The target was a nucleic acid binding protein of the OB-fold tRNA/helicase type, or possibly one domain of it.

Target sequence (residues named without a prefix): MSTERPTPPDGYEQFESEDPDSDVPTVELGPGDVLEGLVLDLTEGEGEYGPWYRLKIKDESRGVVRYFAKDEVKRAAASDSIEVGEQIWVAMDTDEVTLERDDGSTHDYNPTMVAFPGGD

Starting antibody Fv (heavy chain H: and light chain L:, each numbered sequentially): VH: EVQLVESGGGLVQPKGSLKLSCAASGFTFSDSAMNWVRQAPGKGLEWVARILSKRRNYATYYADSVKDRFTISRDDSQSMLYLQMNNLKTEDTAMYYCVRTATLKYNGRIRKLLAYWGQGTLVTVSA VL: DIQMTQSTSSLSASLGDRVTISCRASQDILNFLNWYQQKPDGTVKVLIYYANIKASGVPSRFSGSGSGTDYSLTISNLEQEDIATYFCQQDFGQFFTFGGGTKLEIK

Co-folded model of the target and the binder:
Amino acid sequence: MSTERPTPPDGYEQFESEDPDSDVPTVELGPGDVLEGLVLDLTEGEGEYGPWYRLKIKDESRGVVRYFAKDEVKRAAASDSIEVGEQIWVAMDTDEVTLERDDGSTHDYNPTMVAFPGGD
Amino acid sequence: EVQLVESGGGLVQPKGSLKLSCAASGFTFSDSAMNWVRQAPGKGLEWVARILSKRRNYATYYADSVKDRFTISRDDSQSMLYLQMNNLKTEDTAMYYCVRTATLKYNGRIRKLLAYWGQGTLVTVSA
Amino acid sequence: DIQMTQSTSSLSASLGDRVTISCRASQDILNFLNWYQQKPDGTVKVLIYYANIKASGVPSRFSGSGSGTDYSLTISNLEQEDIATYFCQQDFGQFFTFGGGTKLEIK
Repeated sequence: MSTERPTPPDGYEQFESEDPDSDVPTVELGPGDVLEGLVLDLTEGEGEYGPWYRLKIKDESRGVVRYFAKDEVKRAAASDSIEVGEQIWVAMDTDEVTLERDDGSTHDYNPTMVAFPGGD
Repeated sequence: EVQLVESGGGLVQPKGSLKLSCAASGFTFSDSAMNWVRQAPGKGLEWVARILSKRRNYATYYADSVKDRFTISRDDSQSMLYLQMNNLKTEDTAMYYCVRTATLKYNGRIRKLLAYWGQGTLVTVSA
Repeated sequence: DIQMTQSTSSLSASLGDRVTISCRASQDILNFLNWYQQKPDGTVKVLIYYANIKASGVPSRFSGSGSGTDYSLTISNLEQEDIATYFCQQDFGQFFTFGGGTKLEIK
């Protein structure tokens, strides 16, 4: 007997739920940009270069947006340090840092920083 | 196997103080947010306090009913959670539970849950 | 800040019944709503998280529903072991709150 994946019979359509956030815009930060607001959701997945993390944030100026975590934000998500329902401050630094790649080449980039409330 | 064992409960007079302890095992304590939850006799559950992990700089949060009277703290080297309770009132009489937050994933969404509960330690505040 | 209300404090039902326990939040909690069972001996376990996801090992007769401010726990085909108090709890943010509880008794 084959171990083939079952498929629906002719005349049936498989139900697949939609991503409820599909209409939420994704923001990319440039140097000096700040994203600050309430974390509404945190999602993870697997990409070509390892795991990715996406936040849904209600920012006062932008409204509700999605943000793919980079740098310290990504490290915070990966270490289970981001709490849904909490305020978050995310900013891209205007100062550059130099990164040396695995093949010995270098490039400059503007790192993204993160801060959280200090508690009660 | 996750285990949470509370101790330090007892009888205390109003305006007195008491320190509760919770010994934790079976998980990496320093990575977990920890909580105290209480239940007065014949009443419902009430969340009391929460302390975040080392990576979150041990940030603390308190229910309004205990703020400024109770202090949650932890010692990661000994896997211990504490609750210092000061200026106790009769309405603080309750079973106090040590509770670990677990992280769950569902369809890529990351969720938190009060998943692991100890057996509790009884605090009685009576004149 | 977020208040959780279970308007029914106790409920009597017969074996095999379907019962529904309601929970209302004082604001939209975006499905960050959990259900807990406390047995008569005091032990607490989670039944449902994120409004409608059953925790591991929870019988199929338990289900959660709702969104926004209004949530429900349904127990179908009620069994003797379901005698317990049921609590809703919100975990949106860092300040958690429980509903007052609904005690379920079998007639």

All structures and effects on binding here are a model's estimates, and none were measured.

## Variant 1

H:R56D, H:A59V, L:F92L and L:F95W together ranked far lower than the starting baseline. No reliable complex was predicted. H:Arg56, in CDR-H2, had formed a salt bridge with Glu86, hydrogen-bonded to the Ser81 backbone and packed against Ser81 and Phe116. Aspartate would bring a negative charge to an acidic patch, a plausible problem. The other replacements altered a light touch on Gly118 and Gly119 (H:Ala59) and packing on Leu38 and Gly85 (L:Phe92) and Asp120 (L:Phe95).

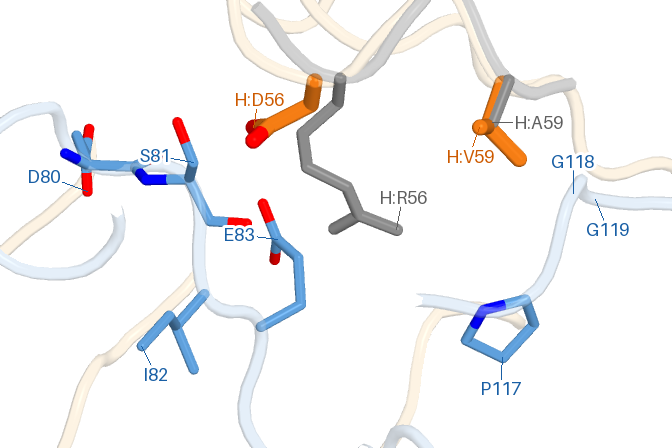
H:R56D and H:A59V are overlaid on the baseline pose near Ser81, Glu83 and Gly118, with old side chains gray, new ones orange and target residues blue. In every panel, a dashed line is a polar contact in that particular model; some don't hold up in repeat predictions, and the text doesn't count them.

## Variant 2

With H:G108R and H:I110V, the design ranked much lower and had no dependable binding pose. These CDR-H3 residues had made backbone-to-backbone hydrogen bonds with a target strand, H:Gly108 at Glu44 and H:Ile110 at Leu42. The isoleucine had also packed on Leu42, Glu44 and Tyr53, which a shorter valine might reach less well.

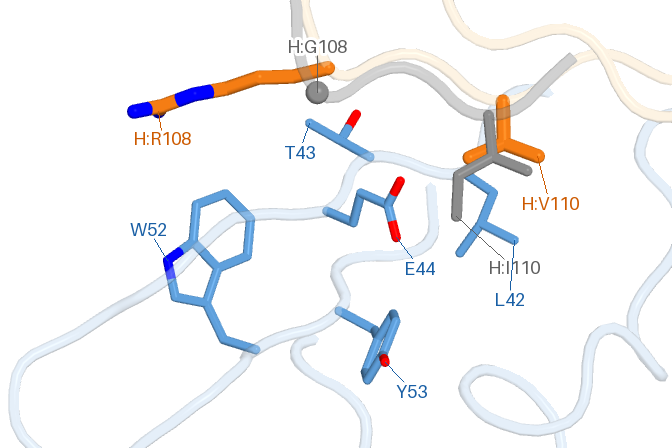
H:I110V and H:G108R are shown with Leu42, Glu44, Trp52 and Tyr53.

## Variant 3

Combining H:R56N, H:R109F, L:F32I and L:F92G ranked far lower. The model could not place the antibody convincingly. Neutral side chains could not supply the arginines' salt bridges to Glu86 and Asp41, respectively, and the light chain gave up the rings that had covered Val84, Leu38 and Gly85.

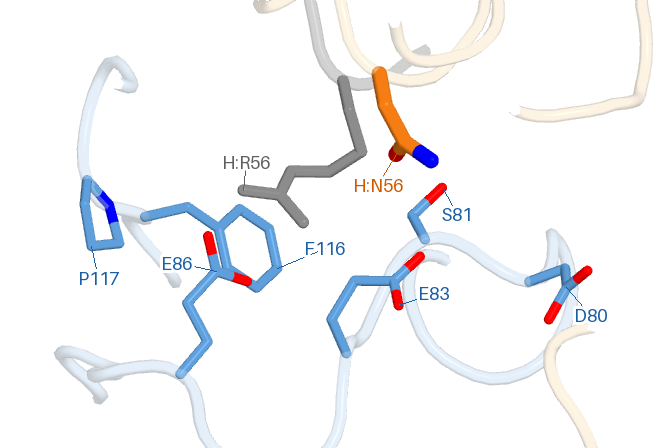
H:R56N is overlaid on the baseline pose near Ser81, Glu86 and Phe116.

## Variant 4

H:A33V, H:R111I, L:L30D and L:F92Y ranked well below the baseline, leaving the pose uncertain. Isoleucine removed the charge that had paired H:Arg111 with Asp41. L:Leu30 had brushed Leu40, an unpromising neighbor for aspartate, and tyrosine added a hydroxyl to the ring lying on Leu38. H:Ala33 had made no consistent contact.

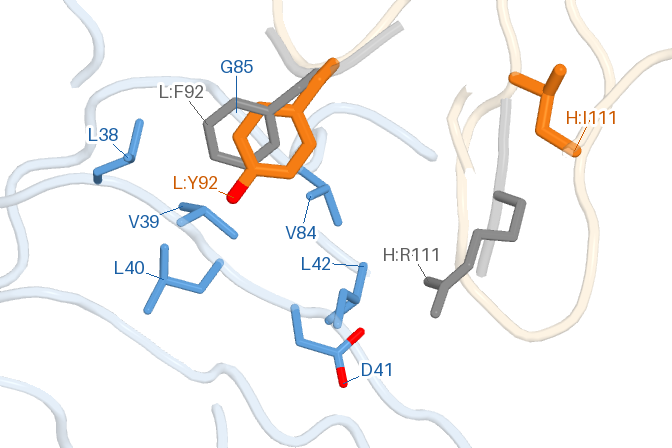
L:F92Y and H:R111I appear beside Leu38, Asp41 and Gly85.

## Variant 5

The pair H:S53K and L:L30Y ranked higher and became the baseline. H:Ser53 had made no lasting contact, whereas lysine reached the backbones of Ser79 and Asp80 with hydrogen bonds and packed on Ser81. In CDR-L1, tyrosine turned a glancing touch on Leu40 into real packing, and L:Phe92 gained contact with Leu40 too. Both longer side chains seemed to fill unused space, though their contributions could not be separated.

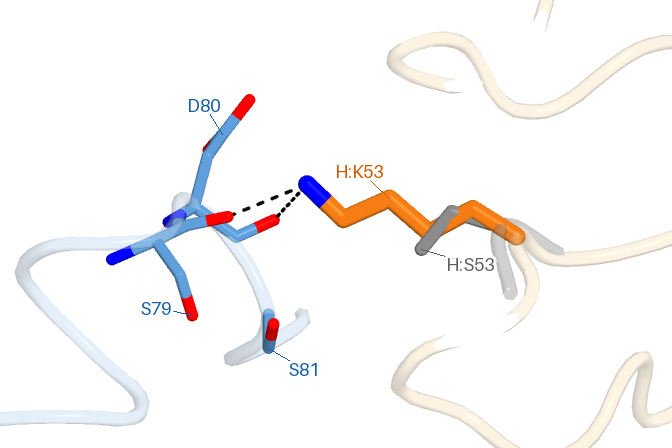
H:S53K is shown next to Ser79, Asp80 and Ser81.

## Variant 6

H:L52H, H:I110Q, L:F32R and L:Y50L gave a design that ranked lower. Histidine added a hydrogen bond to Glu83, and L:Arg32 bridged to Asp41 while still packing on Val84. However, H:Arg111 lost its own bridge to Asp41, H:Thr103 lost its hydrogen bond to Asp80, and L:Leu50 dropped a faint Asp41 contact. H:Gln110 still held Leu42 but left Glu44 and Tyr53 for Ile82 and Val84. The new polar contacts apparently did not repay those they displaced.

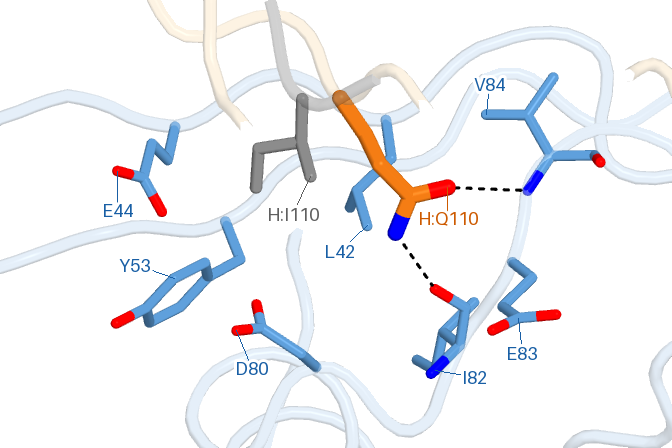
H:I110Q is drawn among Leu42, Glu44, Tyr53, Ile82 and Val84.

## Variant 7

After H:R50A and H:R56P, the design ranked far lower. No trustworthy pose emerged. These arginines had paired with Glu83 and Glu86, respectively, so CDR-H2 gave up its charge match to both. Proline may also have strained the loop.

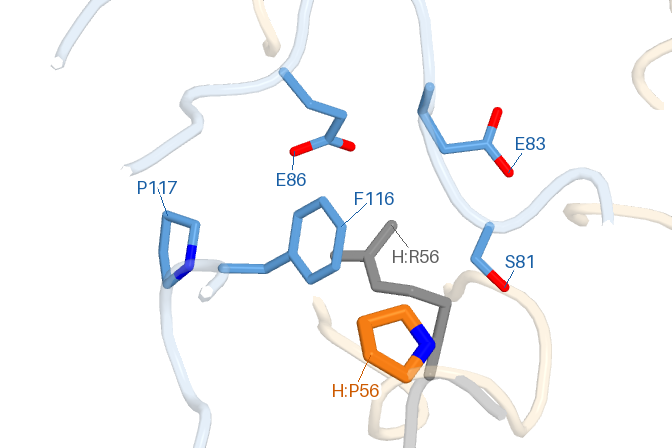
H:R56P is shown near Ser81, Glu86 and Phe116.

## Variant 8

H:R50S, H:A59D, H:I110L and L:F92Y also ranked much lower, without a credible complex. Serine removed the charge facing Glu83, and aspartate added a negative one near Gly118 and Gly119, close to the acidic C-terminus. Leucine reshaped the side chain on Leu42 and Tyr53, while tyrosine made the ring on Leu38, Leu40 and Val84 more polar. No single cause could be picked out.

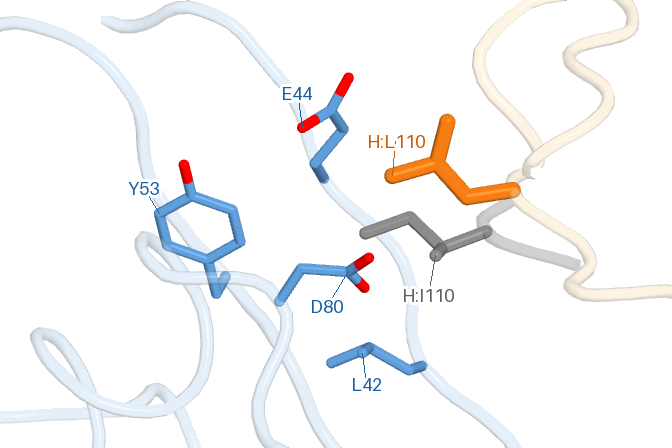
H:I110L is overlaid on the baseline pose beside Leu42, Glu44 and Tyr53.

## Variant 9

Pairing H:R56K with L:F92Y ranked far lower. Although both replacements were conservative, the predicted pose became unreliable. Lysine kept the charge but lacked arginine's flat, branched guanidinium group, which may have been needed to engage Ser81, Glu86 and Phe116 together. Alternatively, the tyrosine hydroxyl may have fitted poorly on the hydrophobic patch around Leu38.

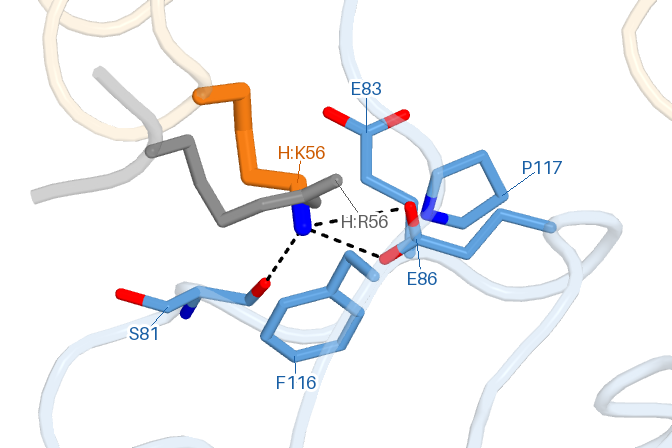
H:R56K appears with Ser81, Glu86 and Phe116.

## Variant 10

A design carrying H:R56H and L:G93Y ranked far below the baseline. Its placement on the target was unresolved. Histidine, shorter and mostly neutral, was an unlikely substitute in the Glu86 salt bridge. L:Gly93 had hydrogen-bonded backbone to backbone with Val84, a close approach that a bulky ring could obstruct.

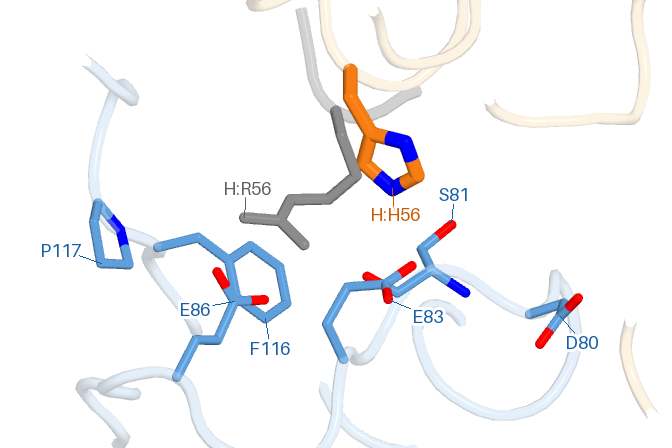
H:R56H is overlaid on the baseline pose near Ser81, Glu86 and Phe116.

## Variant 11

H:R56N, H:G108M, L:G93M and L:F95P ranked much lower. Here the model did yield a pose. H:Asn56 bonded to the Ser79 and Asp80 backbones, giving up Ser81, Glu86 and Phe116. H:Met108 kept its backbone bond to Glu44 and added packing on Trp52, while L:Met93 traded the Val84 bond for packing on Gly85.

L:Pro95 lost Asp120, and the framework residues H:Thr60 and H:Tyr61 let go of Asp120 and Gly119, respectively. Losing both the Glu86 region and these tail contacts probably outweighed the gains.

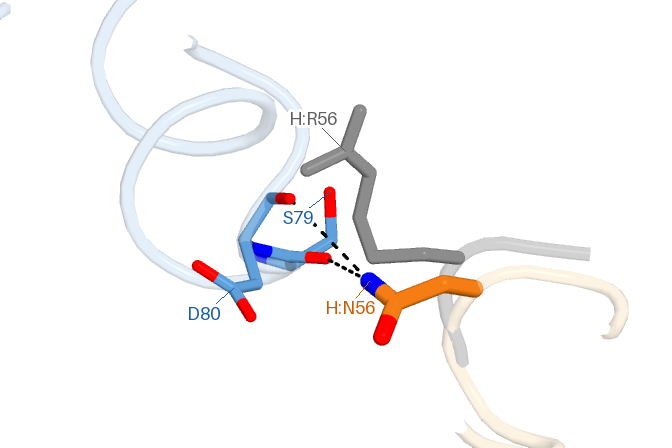
H:R56N is shown by Ser79 and Asp80, with the old binder overlaid on the new pose.

## Variant 12

With H:K53S, H:I110V, H:R111I and L:Y30L, the design ranked far lower and found no convincing pose. This undid both replacements from variant 5, shortened the side chain on Leu42 and Tyr53, and removed the H:Arg111 bridge to Asp41. Since the starting design had docked with H:Ser53 and L:Leu30, the CDR-H3 changes were the likelier reason the pose failed.

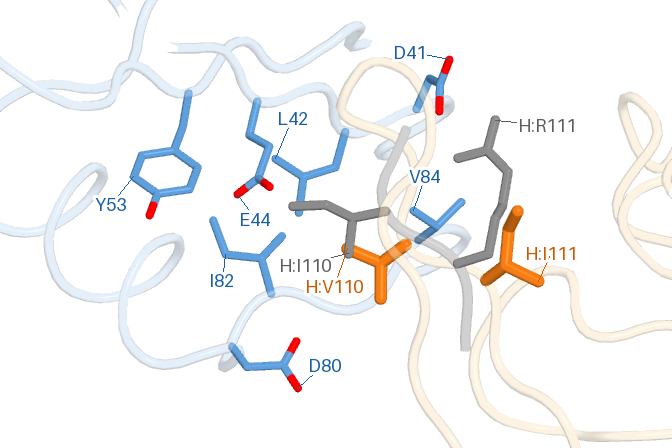
H:I110V and H:R111I are overlaid on the baseline pose near Asp41, Leu42 and Tyr53.

## Variant 13

H:R55H, H:A59G, H:G108L and L:F92L ranked about level with the baseline, which was kept. Histidine added a hydrogen bond to the existing packing on Ser79, and H:Gly59 shed only a faint contact. H:Leu108 preserved the backbone bond to Glu44, so glycine was not essential there. L:Leu92 retained Leu38 and Gly85 but lost Leu40 and Val84, and L:Gly93 lost its Val84 bond. Meanwhile L:Tyr30 spread onto Leu38 and Lys58, perhaps compensating.

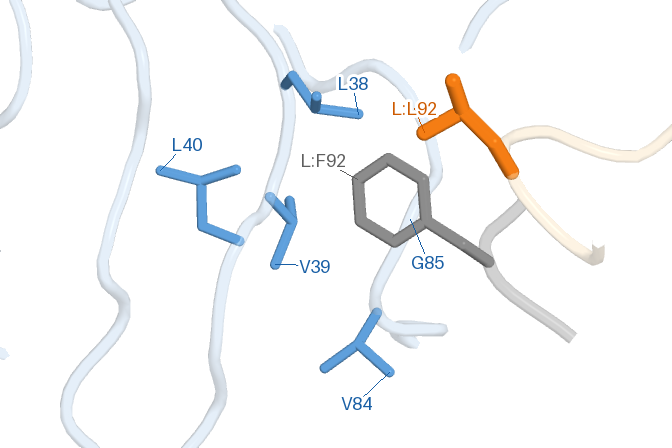
L:F92L is drawn with Leu38, Leu40, Val84 and Gly85.

## Variant 14

H:R56T plus H:G108K ranked far lower, with no dependable complex. Threonine had neither the reach nor the charge for Glu86. Lysine could in principle keep the backbone bond to Glu44, as leucine and methionine had, which made the loss of H:Arg56 the stronger suspect.

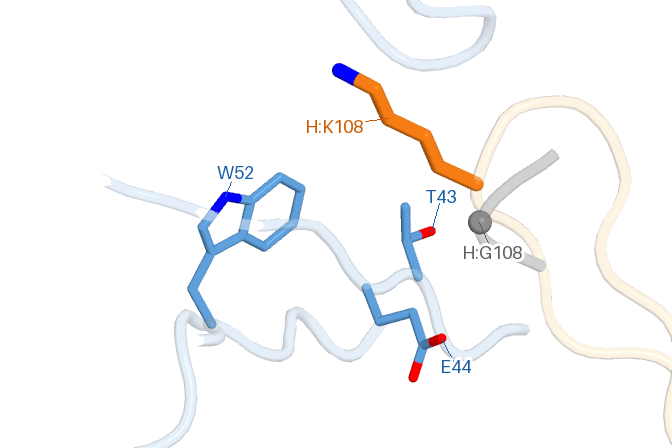
H:G108K is shown beside Thr43, Glu44 and Trp52.

## Variant 15

H:R109S, H:I110R, H:L113G and L:F92V ranked higher, and all were carried into the new baseline. H:Arg109 had by now only grazed Leu42, whereas serine hydrogen-bonded to Asp41 and Thr43. H:Arg110 kept isoleucine's backbone bond and packing at Leu42. It gave up packing on Glu44 and Tyr53, but formed salt bridges with Glu44 and Asp80 and bonded to the Ala77 backbone. A long hydrocarbon stem with a positive tip seemed well suited to this mixed site.

H:Lys112 shifted from Asp80 to the Val84 backbone, and neither residue at H:113 made a steady contact. L:Val92 only skimmed Leu38 and Gly85, while L:Tyr30 extended onto Leu38 and Lys58.

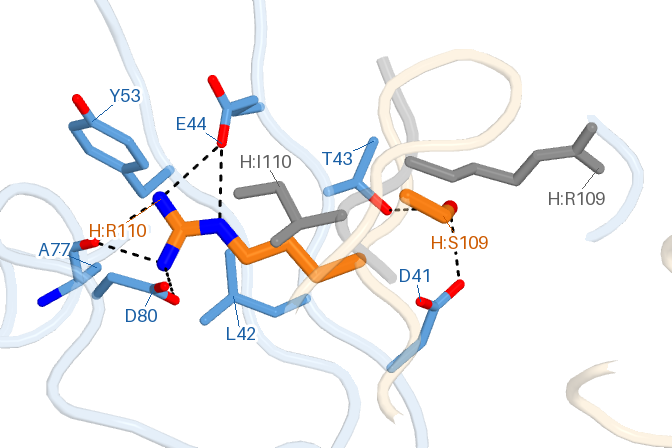
H:I110R and H:R109S appear with Asp41, Leu42, Thr43, Glu44, Ala77 and Asp80.

## Variant 16

The set H:G108V, H:R111K, L:Y30K and L:F95T ranked lower. Much was preserved: H:Lys111 still bridged to Asp41, and L:Lys30 still packed on Leu38, Leu40 and Lys58, although it put like charges close together. H:Val108 kept the Glu44 bond and added packing on Thr43, but H:Ser109 lost its hydrogen bond there. Both L:Thr95 and H:Lys67 stopped packing on Asp120, so a looser hold on the tail may have contributed.

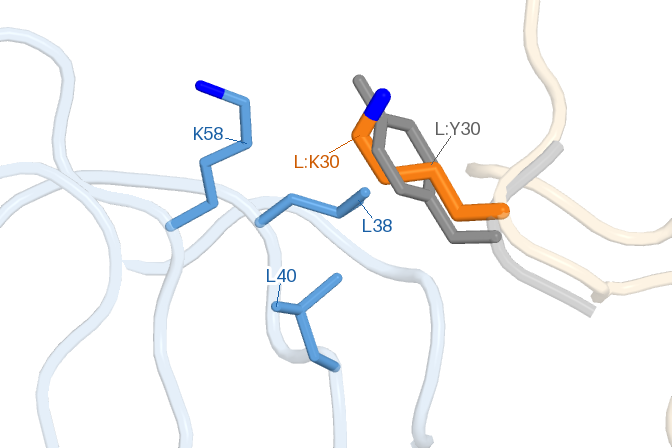
L:Y30K is shown against Leu38, Leu40 and Lys58.

## Variant 17

Together, H:A33V, L:Q94N, L:F95H and L:F96W ranked higher and were kept. L:His95 preserved phenylalanine's packing on Asp120 and added a hydrogen bond, a sensible fit for a polar ring beside a carboxylate. H:Tyr61 also gained packing on Asp120, though H:Lys67 lost its salt bridge there. L:Asn94 exchanged a hydrogen bond to Glu86 for a slight touch on Pro117. H:Val33 lost a marginal contact with Glu83, and L:Trp96 picked one up. With such mixed changes, the contacts only partly explained the gain.

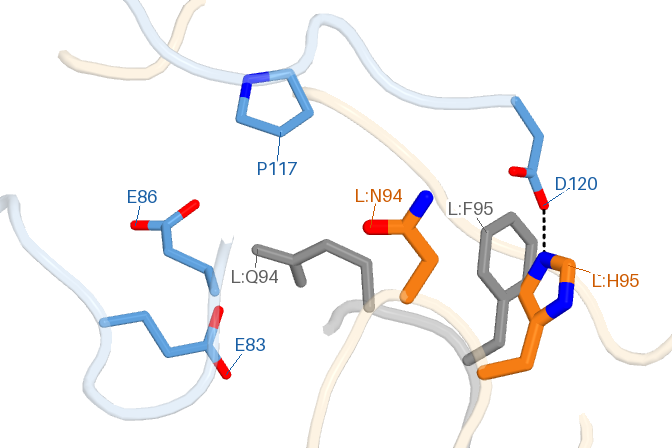
L:F95H and L:Q94N are drawn near Glu86, Pro117 and Asp120.

## The final design and what the target favored

Variant 17 was the best overall. It combined the replacements from variants 5, 15 and 17, ranked far higher than the start and had a confidently predicted interface.

Final sequence: VH: EVQLVESGGGLVQPKGSLKLSCAASGFTFSDSVMNWVRQAPGKGLEWVARILKKRRNYATYYADSVKDRFTISRDDSQSMLYLQMNNLKTEDTAMYYCVRTATLKYNGSRRKGLAYWGQGTLVTVSA VL: DIQMTQSTSSLSASLGDRVTISCRASQDIYNFLNWYQQKPDGTVKVLIYYANIKASGVPSRFSGSGSGTDYSLTISNLEQEDIATYFCQQDVGNHWTFGGGTKLEIK

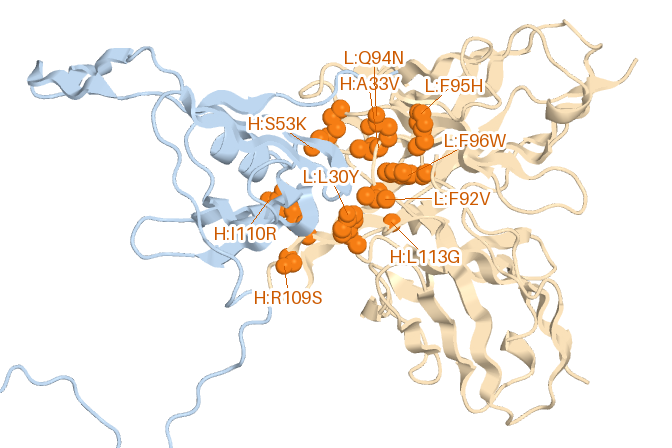
The final complex has the target in pale blue, the binder in pale orange and side chains differing from the start as orange spheres.

The predictions favored positive side chains placed against the target's acidic ones: H:Arg50 at Glu83, H:Arg56 at Glu86, H:Lys105 at Glu44, H:Arg110 at Glu44 and Asp80, and H:Arg111 at Asp41. They also favored backbone pairing from H:108 and H:110 to the Leu42 to Glu44 strand, a small hydrogen-bonding residue at H:109, and a lysine at H:53 long enough to reach the Ser79 and Asp80 backbones.

On the light chain, the preferred arrangement had aromatic rings at L:30 and L:32 over the Leu38, Leu40 and Val84 patch, with glycine at L:93 against the target backbone. L:92 tolerated a smaller hydrophobic residue. The tail ending in Asp120 was held by a polar ring at L:95 and by framework residues H:60 to H:62.

The clearest thing to avoid was replacing H:Arg56, since every variant that did so ranked far lower, even with lysine. Removing the charge at H:50 or H:111, putting tyrosine at L:92, enlarging L:93 and losing the L:95 contact with Asp120 also accompanied lower ranks. No replacement was tested alone, so these predicted preferences rest on combinations.